The target was the stefin-C-like protein of Cebidichthys violaceus.

Target sequence: MTSQLTSTDLVTMAGAEGWSDTMDANQEIQTICDQEKPQVQTMTGANYVDFKAVKYRNKSVRGGQNLIIKVFVGEDDYIHLSLYEPFDGKVQIRGVKQKRTKEDELTPFPN

Starting nanobody, numbered sequentially: EVQLVESGGGVVQPGGSLRLSCVASRIPGDIFGMAWYRQTPGNQRDWLATILTLSVTKYADSVKGRFTVSRDNAKNTVYLQMNSLRPEDTALYYCRDNFYDYWGQGTLVTVSS

Computed backbone of the complex, before any changes:
């Protein structure tokens, strides 16, 4: 059986194990950033006045989900947060990349 | 201090359905990872389901396919839709805030013919 597809009807075959496309942050992403902000500040030594999530990617894994989040921290400065949100337990910060730009891509942290 | 209030429990026949609600109050910010547990007399609380940020979910094998957890952030409420109920689902059902580790008082579900 053949089906006719327009260029906009193509079904993506990306698996659930892959990272999502980069998406605009929403209130849920901002909330988890605000929850983790104190620990991020301890890790980086900074006192952020601005801490606004702007973009994110996520990946489902066995024990929870991984998030990579671009956060505006003022004066054209951004950081990337790597978080792990487990199904049982508290969010873990897996890493922070400082001195990012608005245009820097959200790439998975090494490991 | 977070307060969690469960509701929606009741008596239902096997094969029936119920929807439980967990309303959260006094949470700093929006609700986070929330979980449902149940307990029968003399036993420890059994984990059933968790809902995370972006509505990412996981279920215990015993309820997978029958129970669905969902969330309405505007109402600070988490739901547990329970379908195809069995007598062994009879229990006191609790919600839990995973981050602050608070528990509700529970709502009783009885499944009997």
């Amino acid at each position: 059986m053949t089906s006719q597809l327009t260029s906009t009807d193509l079904v993506t075959m990306a698996g659930a194990e892959g990272w999502s496309d980069t998406m605009d942050a929403n209130q849920e992403i901002q909330t988890i950033c605000d929850q983790e902000k104190p620990q991020v500040q301890t890790m980086t030594g900074a006192n952020y006045v601005d801490f606004k999530a702007v973009k994110y990617r996520n990946k489902s894994v066995r024990g929870g989900q991984n998030l990579i989040i671009k956060v505006f921290v003022g004066e054209d400065d951004y950081i990337h947060l790597s978080l792990y949100e487990p199904f049982d337990g508290k969010v873990q910060i897996r890493g922070v990349k400082q001195k990012r730009t608005k245009e820097d891509e959200l790439t998975p942290f090494p490991n | 201090e977070v307060q969690l209030v469960e509701s929606g429990g009741g008596v239902v026949q096997p094969g029936g359905s119920l929807r439980l609600s967990c309303v959260a109050s006094r949470i700093p910010g929006d609700i986070f990872g929330m979980a449902w547990y149940r307990q029968t007399p003399g036993n420890q609380r059994d984990w059933l389901a968790t809902i995370l940020t972006l509505s990412v979910t996981k279920y215990a094998d015993s309820v997978k396919g029958r129970f669905t957890v969902s969330r309405d952030n505007a109402k600070n409420t988490v739901y547990l839709q329970m379908n195809s109920l069995r007598p062994e689902d009879t229990a006191l059902y609790y919600c839990r805030d995973n981050f602050y580790d608070y528990w509700g008082q529970g709502t009783l579900v009885t499944v009997s013919s």

Every structure and binding outcome described here was predicted by computation rather than measured.

## Variant 1: D30A

Swapping aspartate for alanine in CDR1 was predicted to stabilize the complex. The binder's D30 had only grazed target Q27 and T31, and A30 just brushed T31, so direct contacts did not explain the gain. Removing a negative charge near the target's E28 may have helped. This variant became the parent, the design on which further swaps were made.

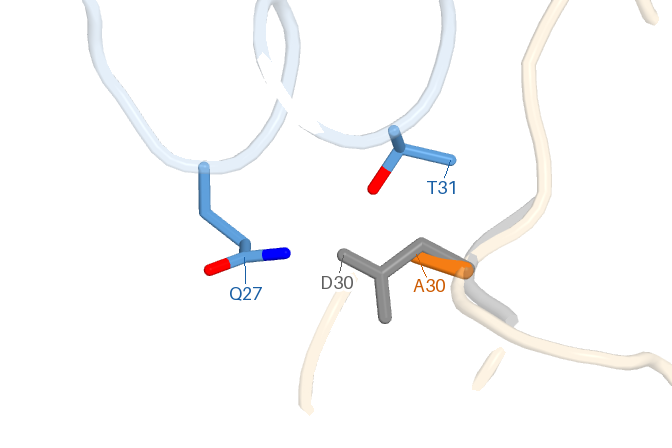
D30A near target Q27 and T31, with the old side chain in gray, the new one in orange and target residues in blue. Throughout, dashed lines are the polar contacts of just the one model drawn; the text follows the consensus of the predictions, so the two can differ.

## Variant 2: L54Y

L54Y, in CDR2, was predicted to destabilize the complex severely. In the parent, L54 rested against target I29, Y56 and N58, while its backbone hydrogen-bonded to E28. The variant could not be placed reliably on the target, so its contacts were unknown. Tyrosine's rigid ring and hydroxyl may have been too much for a space that suited leucine. The parent kept L54.

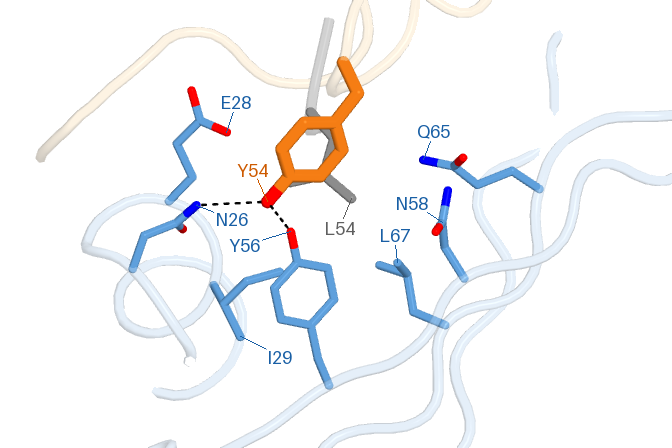
L54Y among target N26, E28, I29, Y56, N58, Q65 and L67.

## Variant 3: F32L

A more stable complex was predicted for F32L, in CDR1. The parent's F32 leaned only on target T31, whereas L32 lay against E28, T31 and I32. The smaller, more flexible side chain probably followed the surface of this helix more closely while remaining hydrophobic. The swap joined D30A in the parent.

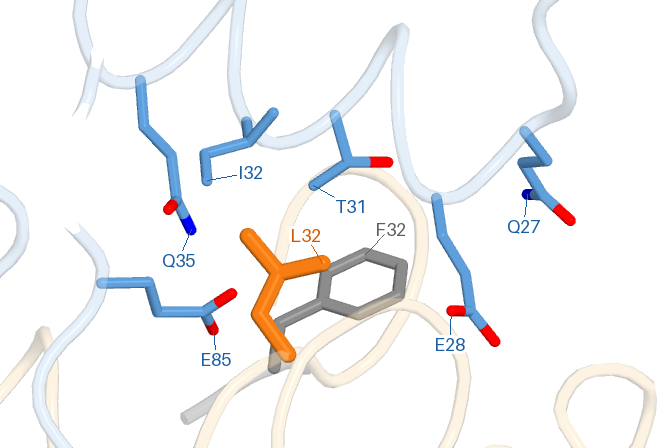
F32L beside target Q27, E28, T31, I32, Q35 and E85.

## Variant 4: L52R and N98H

Together, L52R in CDR2 and N98H in CDR3 were predicted to destabilize the complex. The binder's L52 had nestled against target G64, E85, P86 and F87. Arginine still lay against E85 and F87, adding a salt bridge to E85 and hydrogen bonds to the backbone of P86, F87 and G89. The binder's H98 touched target D88 but lacked asparagine's hydrogen bond to the F87 backbone, and binder T50 also lost contact with F87.

The new polar bonds apparently did not repay what was lost, although neither swap could be blamed alone. Both were dropped.

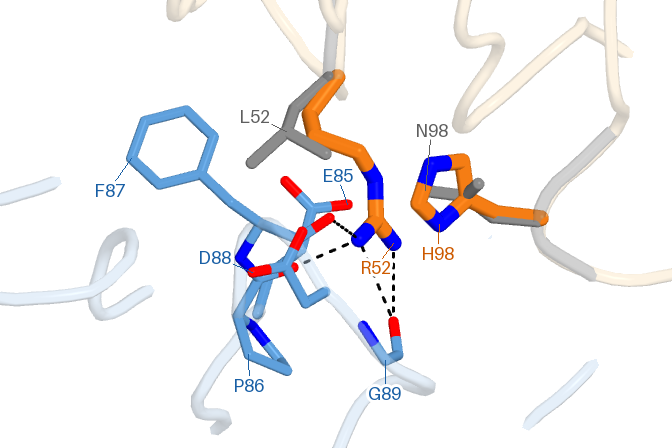
L52R and N98H with target E85 through G89, the old binder overlaid on the new pose.

## Variant 5: T50V and F99Y

Pairing T50V in CDR2 with F99Y in CDR3 left predicted stability about the same. Valine, similar in shape to threonine, preserved the contact with target F87. Where the binder's F99 had met only target Q35, Y99 also reached K90 and V91 and hydrogen-bonded to E36. Other contacts shifted both ways: binder Y100 gained a hydrogen bond to target Q35, for example, while binder L32 and L52 drew away from target E28 and G64, respectively. Gains and losses may have cancelled, and the parent was unchanged.

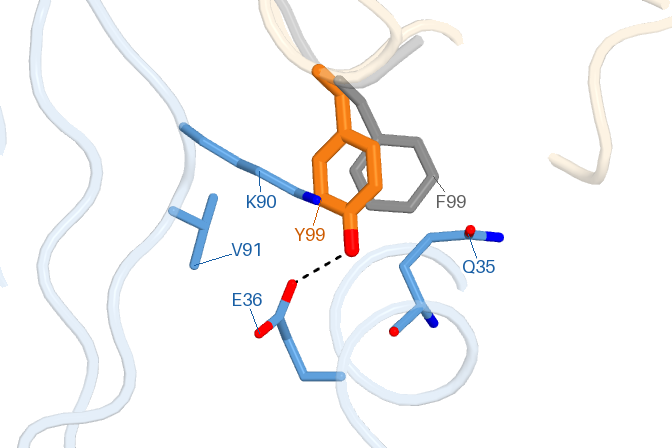
F99Y with target Q35, E36, K90 and V91, the old binder overlaid on the new pose.

## Variant 6: V56S

The CDR2 swap V56S was predicted to destabilize the complex greatly. Valine had pressed against target Q65 and F87, which serine scarcely reached. Binder L52 also slipped off target P86, and binder N73 lost its hydrogen bond to target E28. New hydrogen bonds from framework Y37 and W47 to the target's F87–D88 loop did not compensate. The ring of F87 seemed to need a nonpolar neighbor here, and V56 stayed.

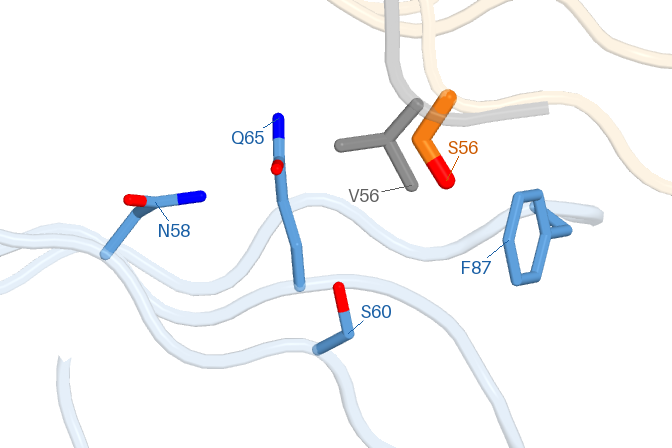
V56S near target N58, S60, Q65 and F87.

## Variant 7: R96K and F99Q

The CDR3 swaps R96K and F99Q were jointly predicted to stabilize the complex. Neither arginine nor lysine at binder position 96 made a lasting contact with the target. At position 99, phenylalanine had simply rested on target Q35, whereas glutamine hydrogen-bonded to Q35 and the V91 backbone and lay against K90.

An amide can both donate and accept hydrogen bonds, which plausibly suited this polar patch, but no variant separated the two swaps. Both were carried into the new parent.

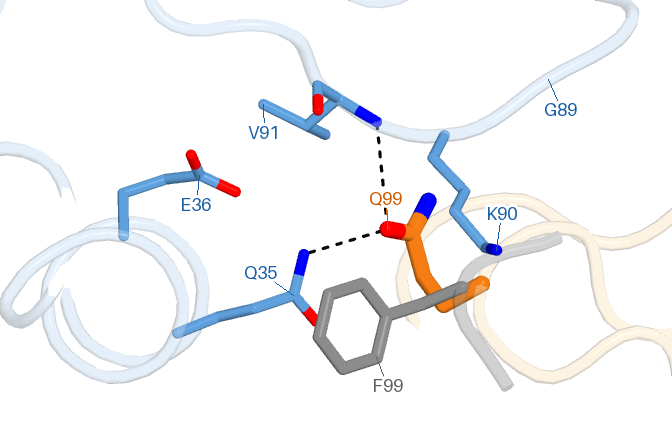
F99Q beside target Q35, E36, G89, K90 and V91.

## Variant 8: A30G and Q99R

Destabilization was predicted when A30G in CDR1 was combined with Q99R in CDR3. In this parent, A30 sat against target Q27 and E28 and made a backbone hydrogen bond to T31. Glycine only skimmed the helix, although binder G29 took over the bond to T31. The binder's R99 still hydrogen-bonded to target Q35 and added a salt bridge to E36, but lost the bond to V91. Binder T53 also gave up contacts with target I32, Q65 and E85. A floppier CDR1, the longer arginine or both could have been responsible, and neither swap was kept.

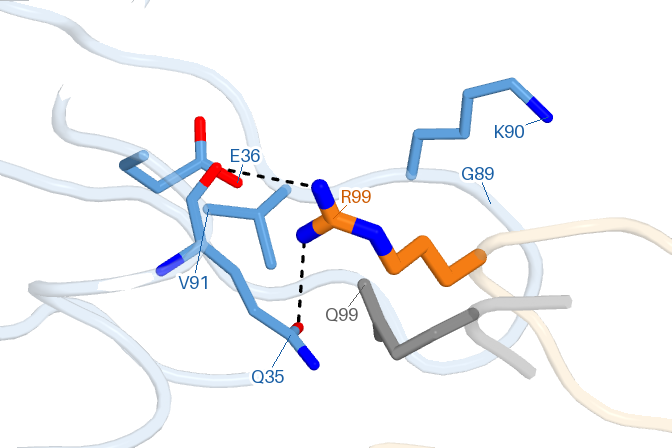
Q99R beside target Q35, E36, G89, K90 and V91.

## Variant 9: T53Y

T53Y, in CDR2, was predicted to destabilize the complex sharply. Threonine had fitted among target E28, I32 and E85, hydrogen-bonding to Q65 and E85 through both side chain and backbone. Tyrosine still touched E28 and I32, but of those bonds only the one from its backbone to E85 survived. Binder A30 also lost its hold on the target helix. The ring probably carried the hydroxyl too far out to replace threonine's, and displaced CDR1 as well. The parent retained T53.

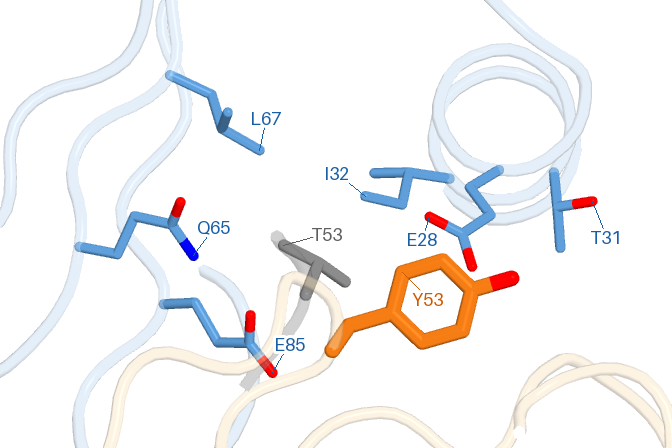
T53Y among target E28, T31, I32, Q65, L67 and E85.

## Variant 10: T57Y

The prediction for T57Y, also in CDR2, was a less stable complex. Threonine had made only glancing contact with target F87, while tyrosine reached S7 near the target's N terminus. Binder Q99 gained packing against target Q35, and binder T53 lost it against target I32. These small shifts did not clearly explain the result, and the swap was set aside.

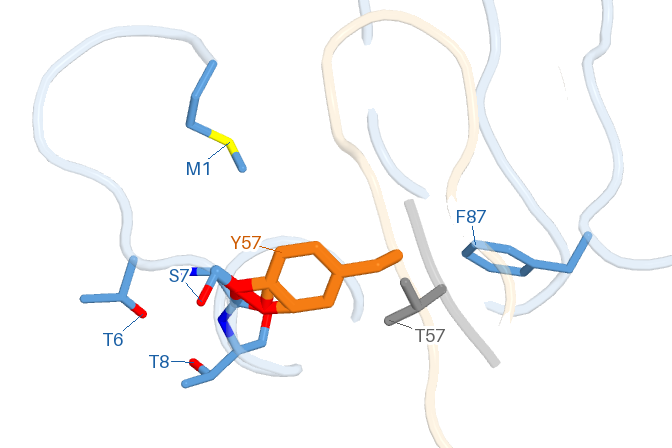
T57Y with target M1, T6, S7, T8 and F87.

## Variant 11: L32F

Restoring phenylalanine in CDR1 with L32F was predicted to destabilize the complex. The ring kept leucine's contacts with target T31 and I32 and even added Q35. However, binder A30 no longer lay against target Q27 and E28, and binder T53 also parted from E28. The larger residue seemed to gain its contact at its neighbors' expense. This agreed with variant 3, and L32 remained.

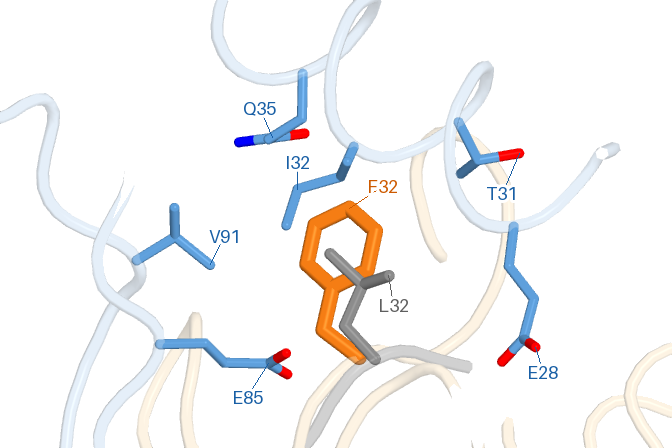
L32F beside target E28, T31, I32, Q35, E85 and V91.

## Variant 12: A30L

A30L, in CDR1, was predicted to leave stability essentially unchanged. Like alanine, leucine rested on target Q27 and E28 and hydrogen-bonded to T31 through its backbone. The position apparently had room for a larger side chain without rewarding it, suggesting that aspartate's drawback had been charge more than size. The parent kept A30.

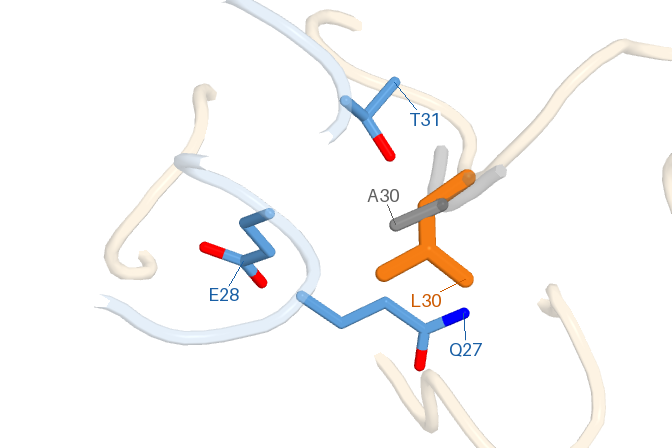
A30L next to target Q27, E28 and T31.

## Variant 13: A30L and T53Y

Combining A30L with T53Y was predicted to destabilize the complex strongly. Binder Y53 again lacked threonine's side-chain hydrogen bonds to target Q65 and E85. Binder L30 moved along the target helix to T31, I32 and Q35, while binder L32 left T31 and I32 for target V91. Since A30L alone had been neutral and T53Y alone very damaging, tyrosine was the likely cause. The parent stood.

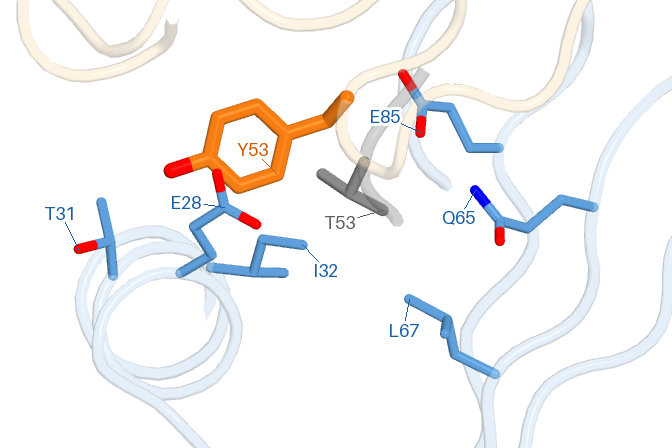
T53Y in the double variant, with target E28, T31, I32, Q65, L67 and E85.

## Variant 14: L54F

L54F, in CDR2, was predicted to destabilize the complex. Phenylalanine still touched target I29 and Y56 and now pressed on E28 and L67, but lost leucine's contact with N58 and its backbone hydrogen bond to E28. Binder T53 also separated from target I32. Fitting a ring here probably shifted the CDR2 backbone, and tyrosine's extra hydroxyl may explain the larger penalty in variant 2. Leucine was retained.

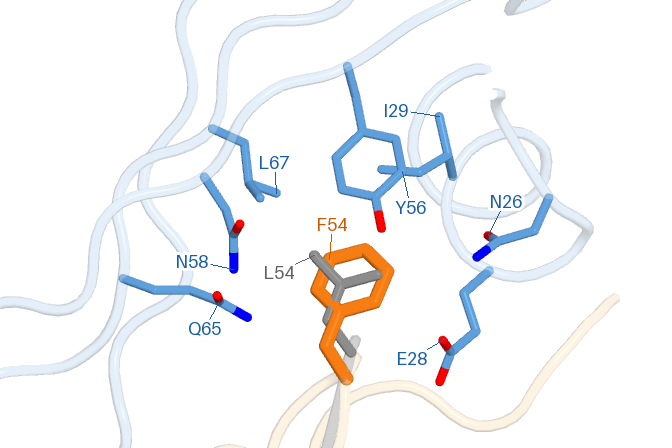
L54F among target N26, E28, I29, Y56, N58, Q65 and L67.

## Variant 15: Y100F

Predicted stability hardly moved with Y100F, in CDR3. Both rings merely brushed target Q35, so the hydroxyl seemed to contribute little at this edge of the interface. The swap was not adopted.

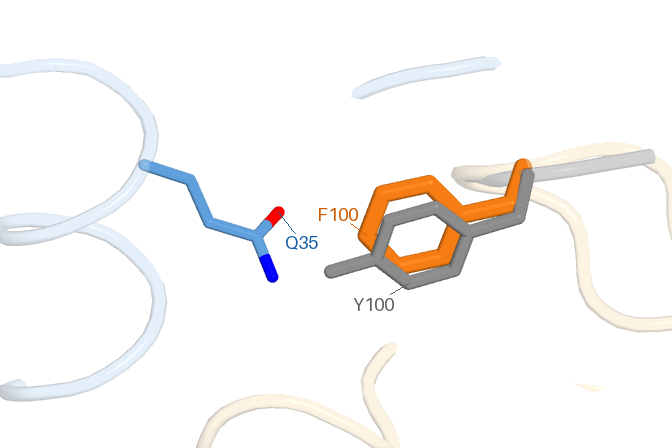
Y100F near target Q35.

## Variant 16: I31R and Y100I

I31R in CDR1 and Y100I in CDR3 were together predicted to destabilize the complex. The parent's I31 and Y100 had lightly touched target E28 and Q35, respectively, and neither replacement held a steady contact. Binder A30 lost its grip on target Q27, E28 and T31, although binder T50 gained a hydrogen bond to the target's F87 backbone. Either swap might have acted indirectly by reshaping a loop. Both were discarded.

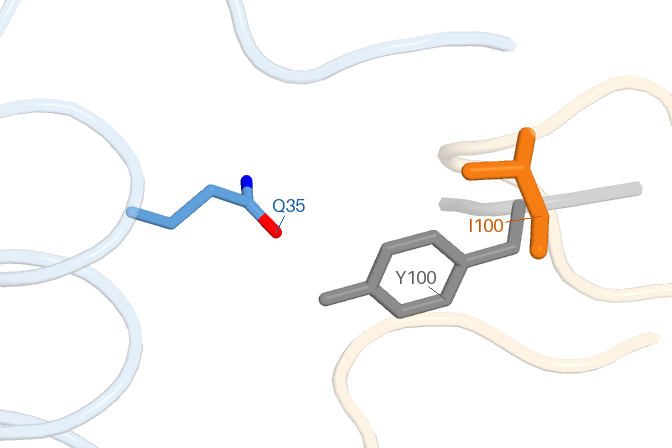
Y100I near target Q35.

## What the predictions favored

The best design was variant 7, which carried D30A, F32L, R96K and F99Q. Its interface was modelled with confidence, and its complex was predicted to be far more stable than the starting one.

Final sequence: EVQLVESGGGVVQPGGSLRLSCVASRIPGAILGMAWYRQTPGNQRDWLATILTLSVTKYADSVKGRFTVSRDNAKNTVYLQMNSLRPEDTALYYCKDNQYDYWGQGTLVTVSS

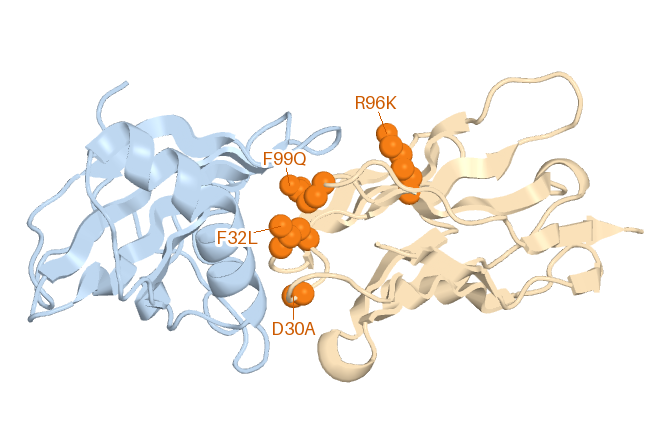
The whole final complex, with the target in pale blue, the binder in pale orange and side chains that differ from the start as orange spheres.

CDR2 carried much of the modelled interface. The predictions favored a small hydrogen-bonding threonine at binder position 53, facing target Q65 and E85, and an aliphatic leucine at 54, against target I29 and Y56. Binder T50, L52, V56 and K58 surrounded target F87, with a nonpolar side chain strongly preferred at 56, while binder N98 bonded to its backbone. Framework R71 and N73 engaged target E28, although neither was varied.

Along the target helix, the predictions favored an uncharged alanine or leucine at binder position 30, and leucine over phenylalanine at 32. In CDR3, they favored glutamine at 99, tested together with K96, bridging target Q35 and V91.

They weighed against aromatic rings at binder positions 53, 54 and 57, serine at 56 and aspartate at 30. Variants that added salt bridges through arginine at 52 or 99 also fared worse, though each carried a second swap. Overall, the predictions favored modestly sized side chains that fitted the target without dislodging their neighbors.